The target was an excisionase-family DNA binding domain protein from Paraburkholderia.

Target sequence: MTLQADRPQSVKLHRIKNAALLLGVSKPTIYRLVRAGELTLVKLGRRASAITDDSLCAFIASHTQIVGEGSSTGS

Starting binder sequence: PSVDEVLDVMEKMEYYRARIKRRNTLALKRRFRRNILLFERMMSELAADPGNEPAIGYFGEDDREDYRKIFLRIMSD

The predicted pose of the binder on its target:
């Protein structure tokens, strides 16, 4: 087998430019989403920042239109 | 400068970068350069006052380094 050991269970982070690429938006838009509370920013050092994978996935899920059958919850 | 003012300048840098990728002209290079210099000035002003630590902690040094690398590549063409 190769050296493909399971990685440690840790918080996954996306550097700002990678998060922008994933969402198809500009880097300033990523920062604006963080300011709005839509994404969670983590400092990696004095002036290095990243977006948590959990917040990125939650943002995508909350802004994804569910095709087929959206749950008829509450209203 | 406010976080919003910095973000506005970053939008302009992204805009001119995209334009230069389609058609690299001296006029576009100069406009890109102008916004890069403004961005660096604004980031330096934020860093000069300890009361601005929350705002500068918002942006990563990666942003400055990324735009600096892009600038050098474009200007060397």
């Amino acid at each position: 087998m190769t050296l493909q050991a399971d990685r440690p269970q840790s918080v996954k982070l996306h550097r700002i430019k990678n998060a922008a690429l994933l969402l198809g938006v500009s880097k300033p838009t990523i920062y604006r989403l963080v300011r709005a509370g839509e994404l969670t920013l983590v400092k990696l050092g004095r002036r290095a920042s990243a977006i948590t994978d959990d917040s990125l996935c939650a943002f995508i899920a909350s802004h994804t239109q569910i095709v087929g059958e959206g749950s008829s919850t509450g209203s | 400068p406010s976080v919003d003012e910095v973000l506005d300048v970053m939008e302009k840098m992204e805009y001119y970068r995209a334009r230069i990728k389609r058609r690299n002209t001296l006029a576009l290079k100069r406009r890109f350069r102008r916004n890069i210099l403004l961005f660096e000035r604004m980031m330096s002003e934020l860093a000069a006052d300890p009361g601005n630590e929350p705002a500068i902690g918002y942006f990563g040094e990666d942003d400055r380094e990324d735009y600096r690398k892009i600038f050098l590549r474009i200007m060397s063409d």

All structures and outcomes came from computational predictions evaluated at the interface, not from measurements.

The first step, Ile56Asn, replaced a residue in the binder's third helix that had no steady contact with the target. It was predicted to stabilize the complex, and the variant became the working design. Asn56 formed a backbone hydrogen bond with target Lys43, a plausible source of the gain, and binder Glu14 settled against target Ser26.

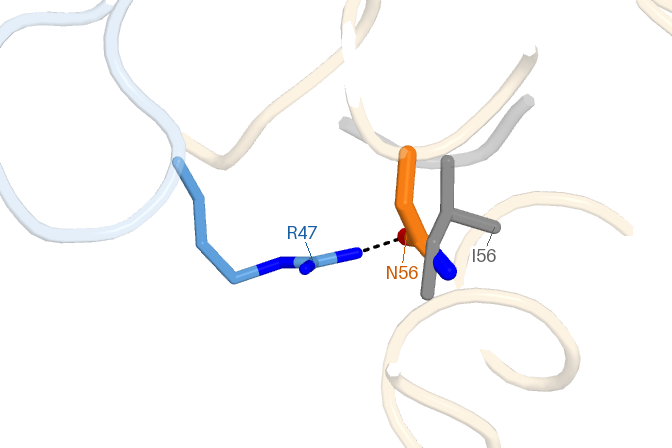
Ile56Asn beside target Arg47, with the old side chain in gray, the new one in orange and the target in blue. In every panel, a dashed line is a polar contact in that particular model; the text follows the consensus of the predictions, so the two can differ.

Asn56Trp then exchanged the asparagine bonded to target Lys43 for a bulky aromatic residue. The result was inferior by the score, so Asn56 stayed. Tryptophan found no lasting partner, which suggested that the hydrogen bond mattered more here than size.

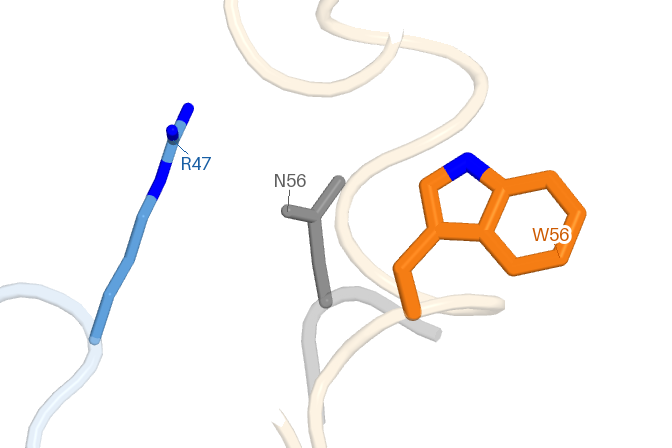
Asn56Trp beside target Arg47.

Next came Tyr58Phe+Tyr67Ile. Tyr58, in the third helix, had rested against target Tyr31, Val34 and Arg35 and made a backbone hydrogen bond with target Ser49; Tyr67, in the fourth, had only grazed target Lys27 and Pro28. The pair was predicted to destabilize the complex greatly and was dropped. Phe58 kept the packing and reached target Leu41 but lost the hydrogen bond, Ile67 made no steady contact, and binder Asn56 released target Lys43. Either replacement could have been responsible.

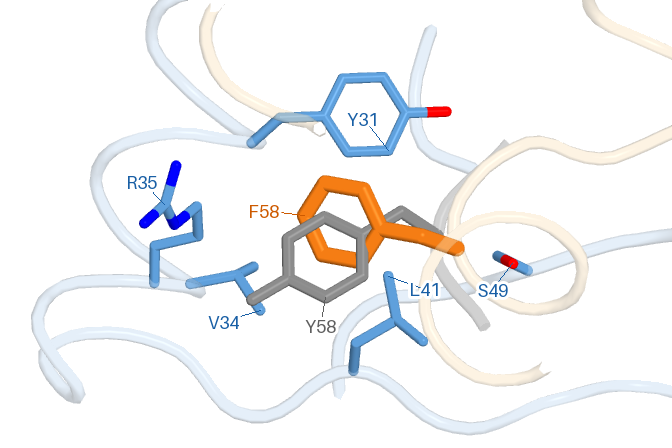
Tyr58Phe among target Tyr31, Val34, Arg35, Leu41 and Ser49.

Leu7Ile+Lys69Glu altered a first-helix leucine lying against target Pro28, Tyr31 and Arg32, and a fourth-helix lysine with no regular partner. Superior by the score, the pair was carried forward. Ile7 kept the same neighbors, Glu69 remained unengaged, and binder Glu11 gained packing against target Arg32. A better fit of the branched side chain or a charge better suited to this basic target surface might have helped.

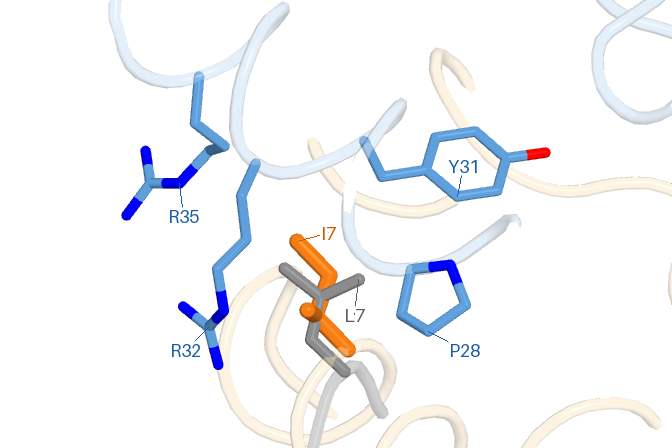
Leu7Ile facing target Pro28, Tyr31, Arg32 and Arg35.

Gly60Tyr placed a ring in the binder loop before the fourth helix, where glycine had brushed target Lys43, Arg46 and Arg47. The replacement was predicted to destabilize the complex and was not kept. Although Tyr60 lay against target Tyr31, Arg47, Ala48 and Ser49, the hydrogen bonds of binder Asn56 and Tyr58 disappeared, as did the packing of binder Glu11 against target Arg32. Making room for the ring apparently cost more than it returned.

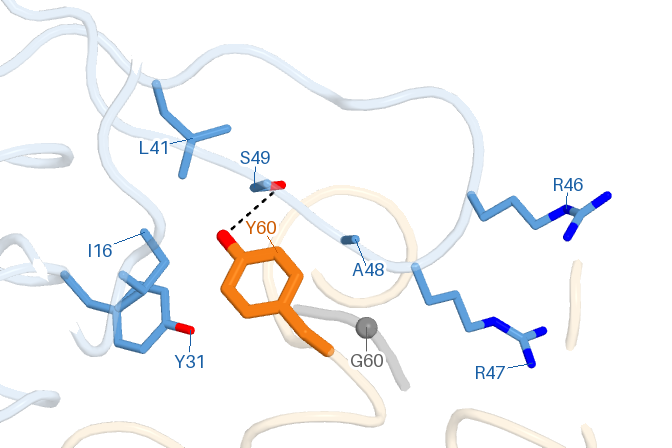
Gly60Tyr with target residues including Tyr31, Arg47, Ala48 and Ser49.

Glu14Arg+Gly60Ala combined a smaller change at that glycine with a charge reversal in the first helix, where Glu14 had touched target Ser26 and Pro28. This variant was far inferior by the score and was set aside. Arg14 retained only Ser26, while Ala60 made backbone hydrogen bonds with target Tyr31 and Ser49. Binder Ile7, Glu53 and Gly57 gained contacts, but binder Phe59 lost its bond to target Lys43, and binder Asp62 its backbone bond to target Arg47 and packing against Ala48. Both the rearrangement and the added positive charge were possible causes.

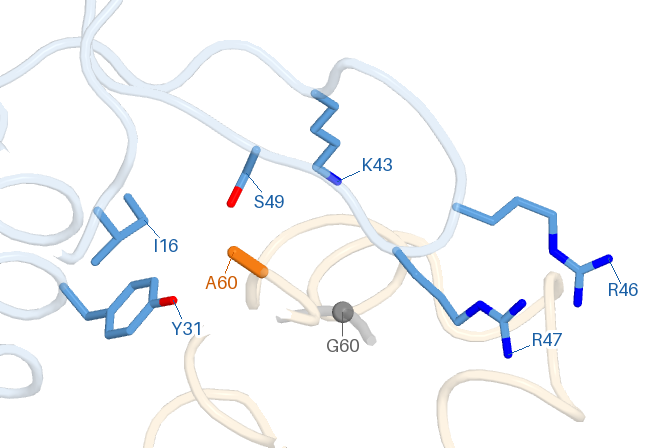
Gly60Ala with target residues including Tyr31, Lys43, Arg47 and Ser49.

Phe59Arg+Gly60Tyr+Glu61Trp changed the same glycine and both its neighbors. Phe59 had contacted target Tyr31 and Lys43, and Glu61 had leaned on target Arg47, pairing with it backbone to backbone. A large destabilization was predicted, and the working design stood. No reliable pose emerged, so individual contacts could not explain the loss.

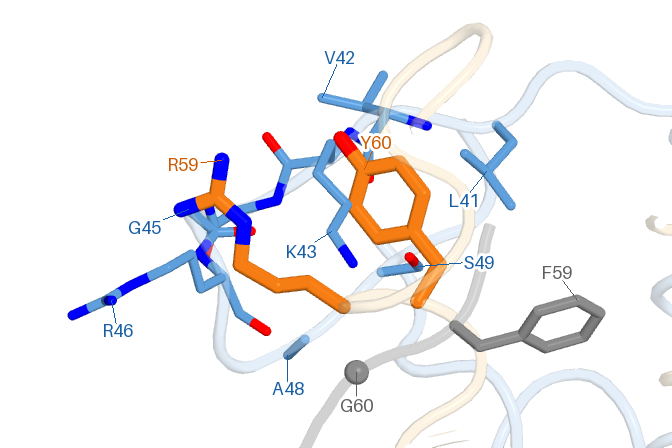
Gly60Tyr and Phe59Arg, laid onto the earlier design's pose, near target residues including Leu41, Lys43, Arg46 and Ser49.

In Asp62Glu+Asp77Gln, the terminal Asp77 had been free of steady contacts, whereas Asp62, in the fourth helix, had formed salt bridges with target Arg15 and Arg47, bonded to the Arg47 backbone and touched target Ala48. The step was predicted to stabilize the complex, and both replacements were adopted. Glu62 gave up the Arg47 salt bridge, kept the rest and added packing against Arg15. Its extra methylene may have improved the fit, though its effect was not isolated.

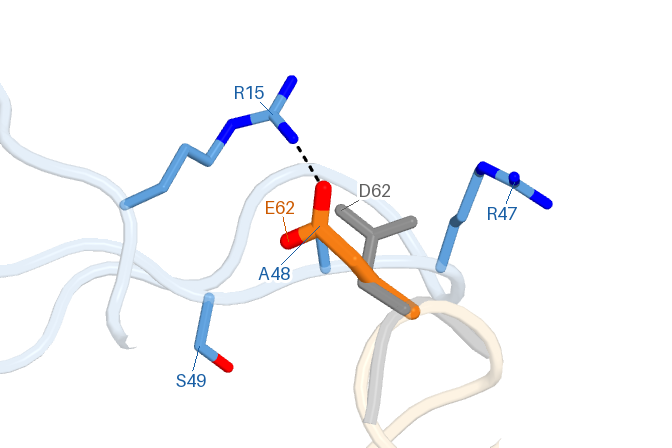
Asp62Glu beside target Arg15, Arg47, Ala48 and Ser49.

Leu46Ile+Asn56Arg involved a second-helix leucine outside the interface and the asparagine bonded to target Lys43. The score was essentially unchanged, and neither replacement was retained. Ile46 stayed out of contact, Arg56 preserved the backbone hydrogen bond, and binder Asp63 lost its packing against target Tyr31. Position 56 seemed to tolerate another polar residue while that bond survived.

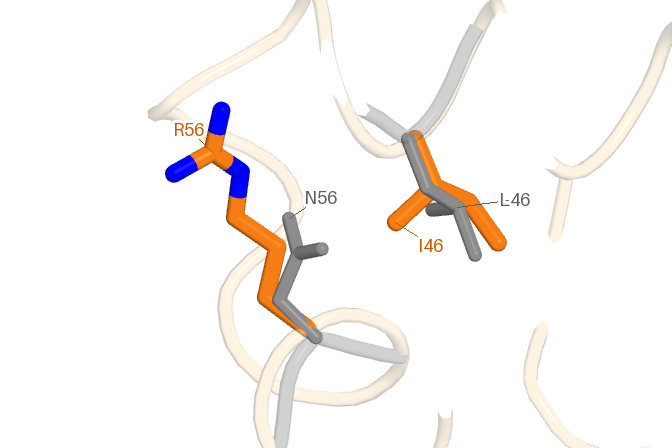
Asn56Arg and Leu46Ile, with no target residue near enough to draw.

Asp4Leu+Glu11Leu+Asp66Glu changed acids engaged in salt bridges: Asp4 with target Arg32 and Arg35, Glu11 with target Arg32, and Asp66 with target Lys17 and Lys27. The combination was predicted to destabilize the complex severely and was discarded. In a shifted pose, Leu4 met target Arg35, Leu11 met target Pro28, Tyr31 and Arg32, and Glu66 bridged only to Lys27. Binder Asp8 switched from Arg32 to Arg35. Nonpolar packing was probably a poor substitute for the lost charge pairing.

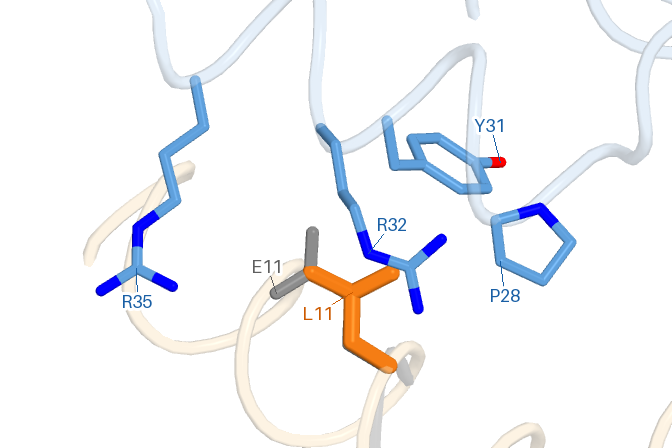
Glu11Leu near target Pro28, Tyr31, Arg32 and Arg35, with the old binder laid onto the new pose.

Leu26Pro+Leu72Arg replaced leucines of the second and fourth helices, neither in steady contact with the target. The variant scored about level with the working design, which remained in place. The new residues also lay outside the interface, perhaps explaining why even a proline, usually disruptive in helices, made little difference.

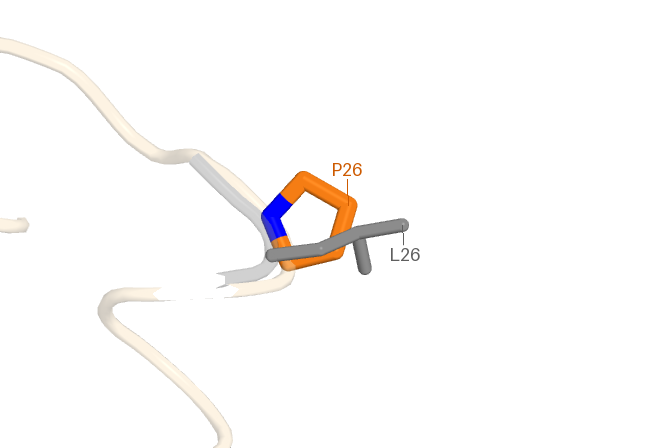
Leu26Pro, with no target residue close enough to show.

Ala47Ser+Pro50Asp+Tyr58Trp changed an unengaged second-helix alanine, a loop proline that skimmed target Arg46, and the tyrosine seated on target Tyr31, Val34 and Arg35. It proved inferior by the score and was left behind. Trp58 kept the tyrosine's contacts and added target Leu41, while Ser47 and Asp50 had no steady partners. Binder Asp4 replaced Val3 in packing against target Arg35, and binder Glu62 lost packing against target Arg15. The larger ring may have nudged the interface, but the other replacements could also have contributed.

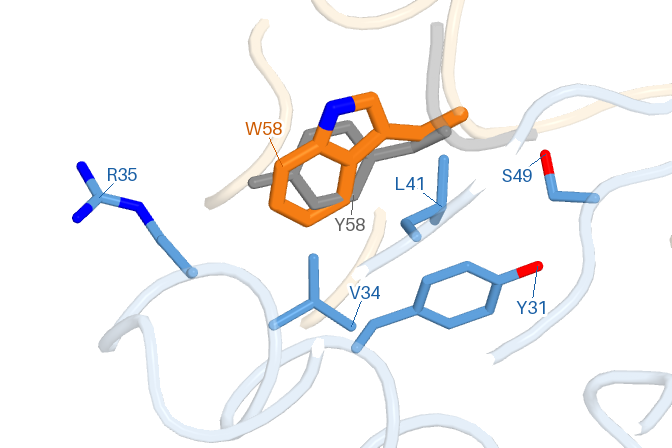
Tyr58Trp among target Tyr31, Val34, Arg35, Leu41 and Ser49.

Ile36Phe enlarged a second-helix residue that had no persistent target contact. Predicted stability hardly moved, and the working design was unchanged. Phe36 likewise stayed clear of the target, and a new backbone hydrogen bond between binder Tyr58 and target Tyr31 brought no evident benefit.

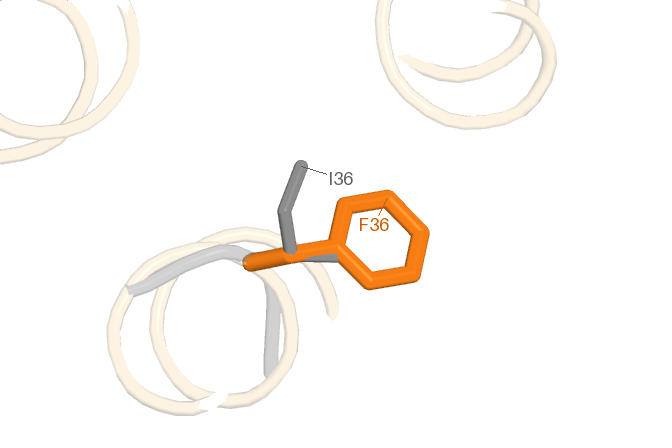
Ile36Phe, with no target residue within drawing distance.

Glu14Arg+Tyr58Phe revisited the glutamate beside target Ser26 and Pro28 and the tyrosine on target Tyr31, Val34 and Arg35. By the score the pair was far inferior, and it was not adopted. Arg14 again lost Pro28, whereas Phe58 kept its packing and, this time, the bond to target Ser49. An arginine near a basic surface was a plausible liability, but neither replacement was tested alone.

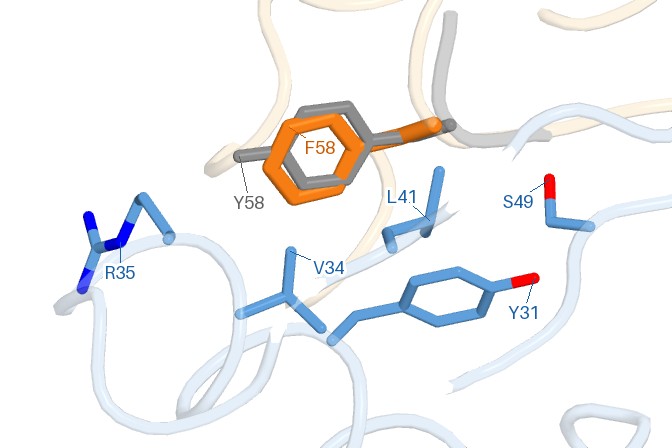
Tyr58Phe beside target Tyr31, Val34, Arg35, Leu41 and Ser49.

Ile7Met+Glu65Tyr replaced the isoleucine against target Pro28, Tyr31 and Arg32 and a fourth-helix glutamate salt-bridged to target Arg47. The prediction was a strongly destabilized complex, so both old residues stayed. Met7 lost Pro28, Tyr65 found no steady partner, and binder Val3 left target Arg35. Looser packing, the missing salt bridge or both probably accounted for the decline.

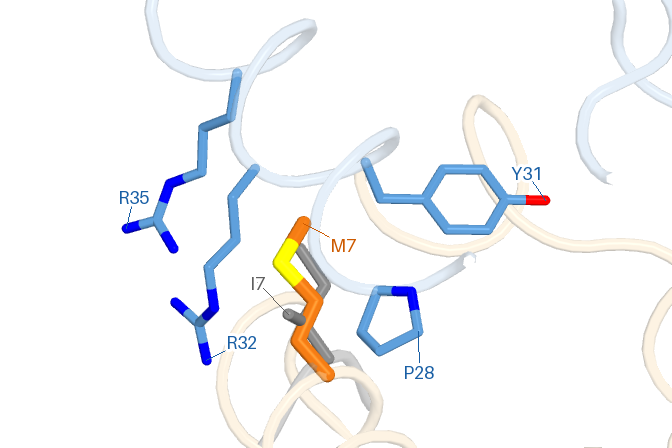
Ile7Met facing target Pro28, Tyr31, Arg32 and Arg35.

Ile36Phe+Leu46Ile+Glu53Val altered second- and third-helix residues that all lacked steady target contacts. Together they were predicted to stabilize the complex, and they entered the working design. None of the new residues engaged the target, so contacts did not explain the gain. Only Glu53Val had not appeared in an earlier neutral step, but it might have depended on its companions.

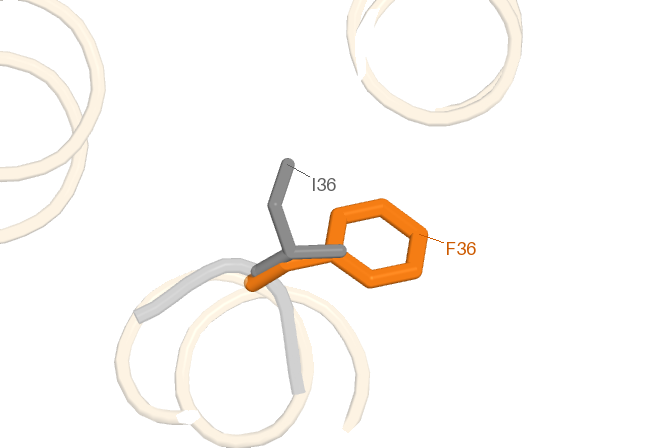
Ile36Phe, with no target residue close enough to appear.

This design was the best overall, far superior to the start by the score and with a confidently predicted interface. It carried Leu7Ile+Ile36Phe+Leu46Ile+Glu53Val+Ile56Asn+Asp62Glu+Lys69Glu+Asp77Gln.

Final binder sequence: PSVDEVIDVMEKMEYYRARIKRRNTLALKRRFRRNFLLFERMMSEIAADPGNVPANGYFGEEDREDYREIFLRIMSQ

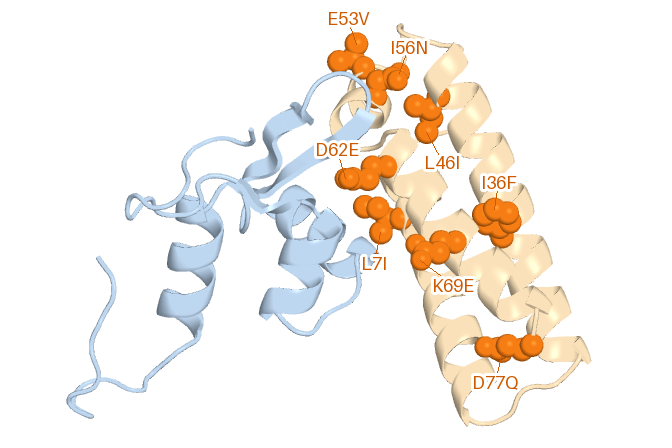
The whole final complex, with the target in pale blue, the binder in pale orange and side chains that differ from the start as orange spheres.

The predictions favored a binder that covered target Pro28, Tyr31 and Val34 with nonpolar surface and met the surrounding basic residues with acids. Binder Ile7, Met10, Tyr58 and Phe59 supplied that packing, with Val3 against target Arg35. In the first helix, Asp4, Asp8 and Glu11 paired with target Arg32, and Asp4 also with Arg35. In the fourth, Glu62 paired with target Arg15, Asp63 with target Lys27, Glu65 with target Arg47, and Asp66 with target Lys17 and Lys27. Backbone hydrogen bonds tied binder positions 56, 58, 61 and 62 to target strand residues Lys43, Ser49 and Arg47, with a polar residue preferred at 56 and glycine at 60.

The predictions disfavored tryptophan at binder position 56 and tyrosine at 60. On the less certain evidence of combined replacements, they also argued against exchanging Tyr58 for another aromatic residue, placing methionine at 7 or arginine at 14, and trading salt-bridging acids for hydrophobic side chains.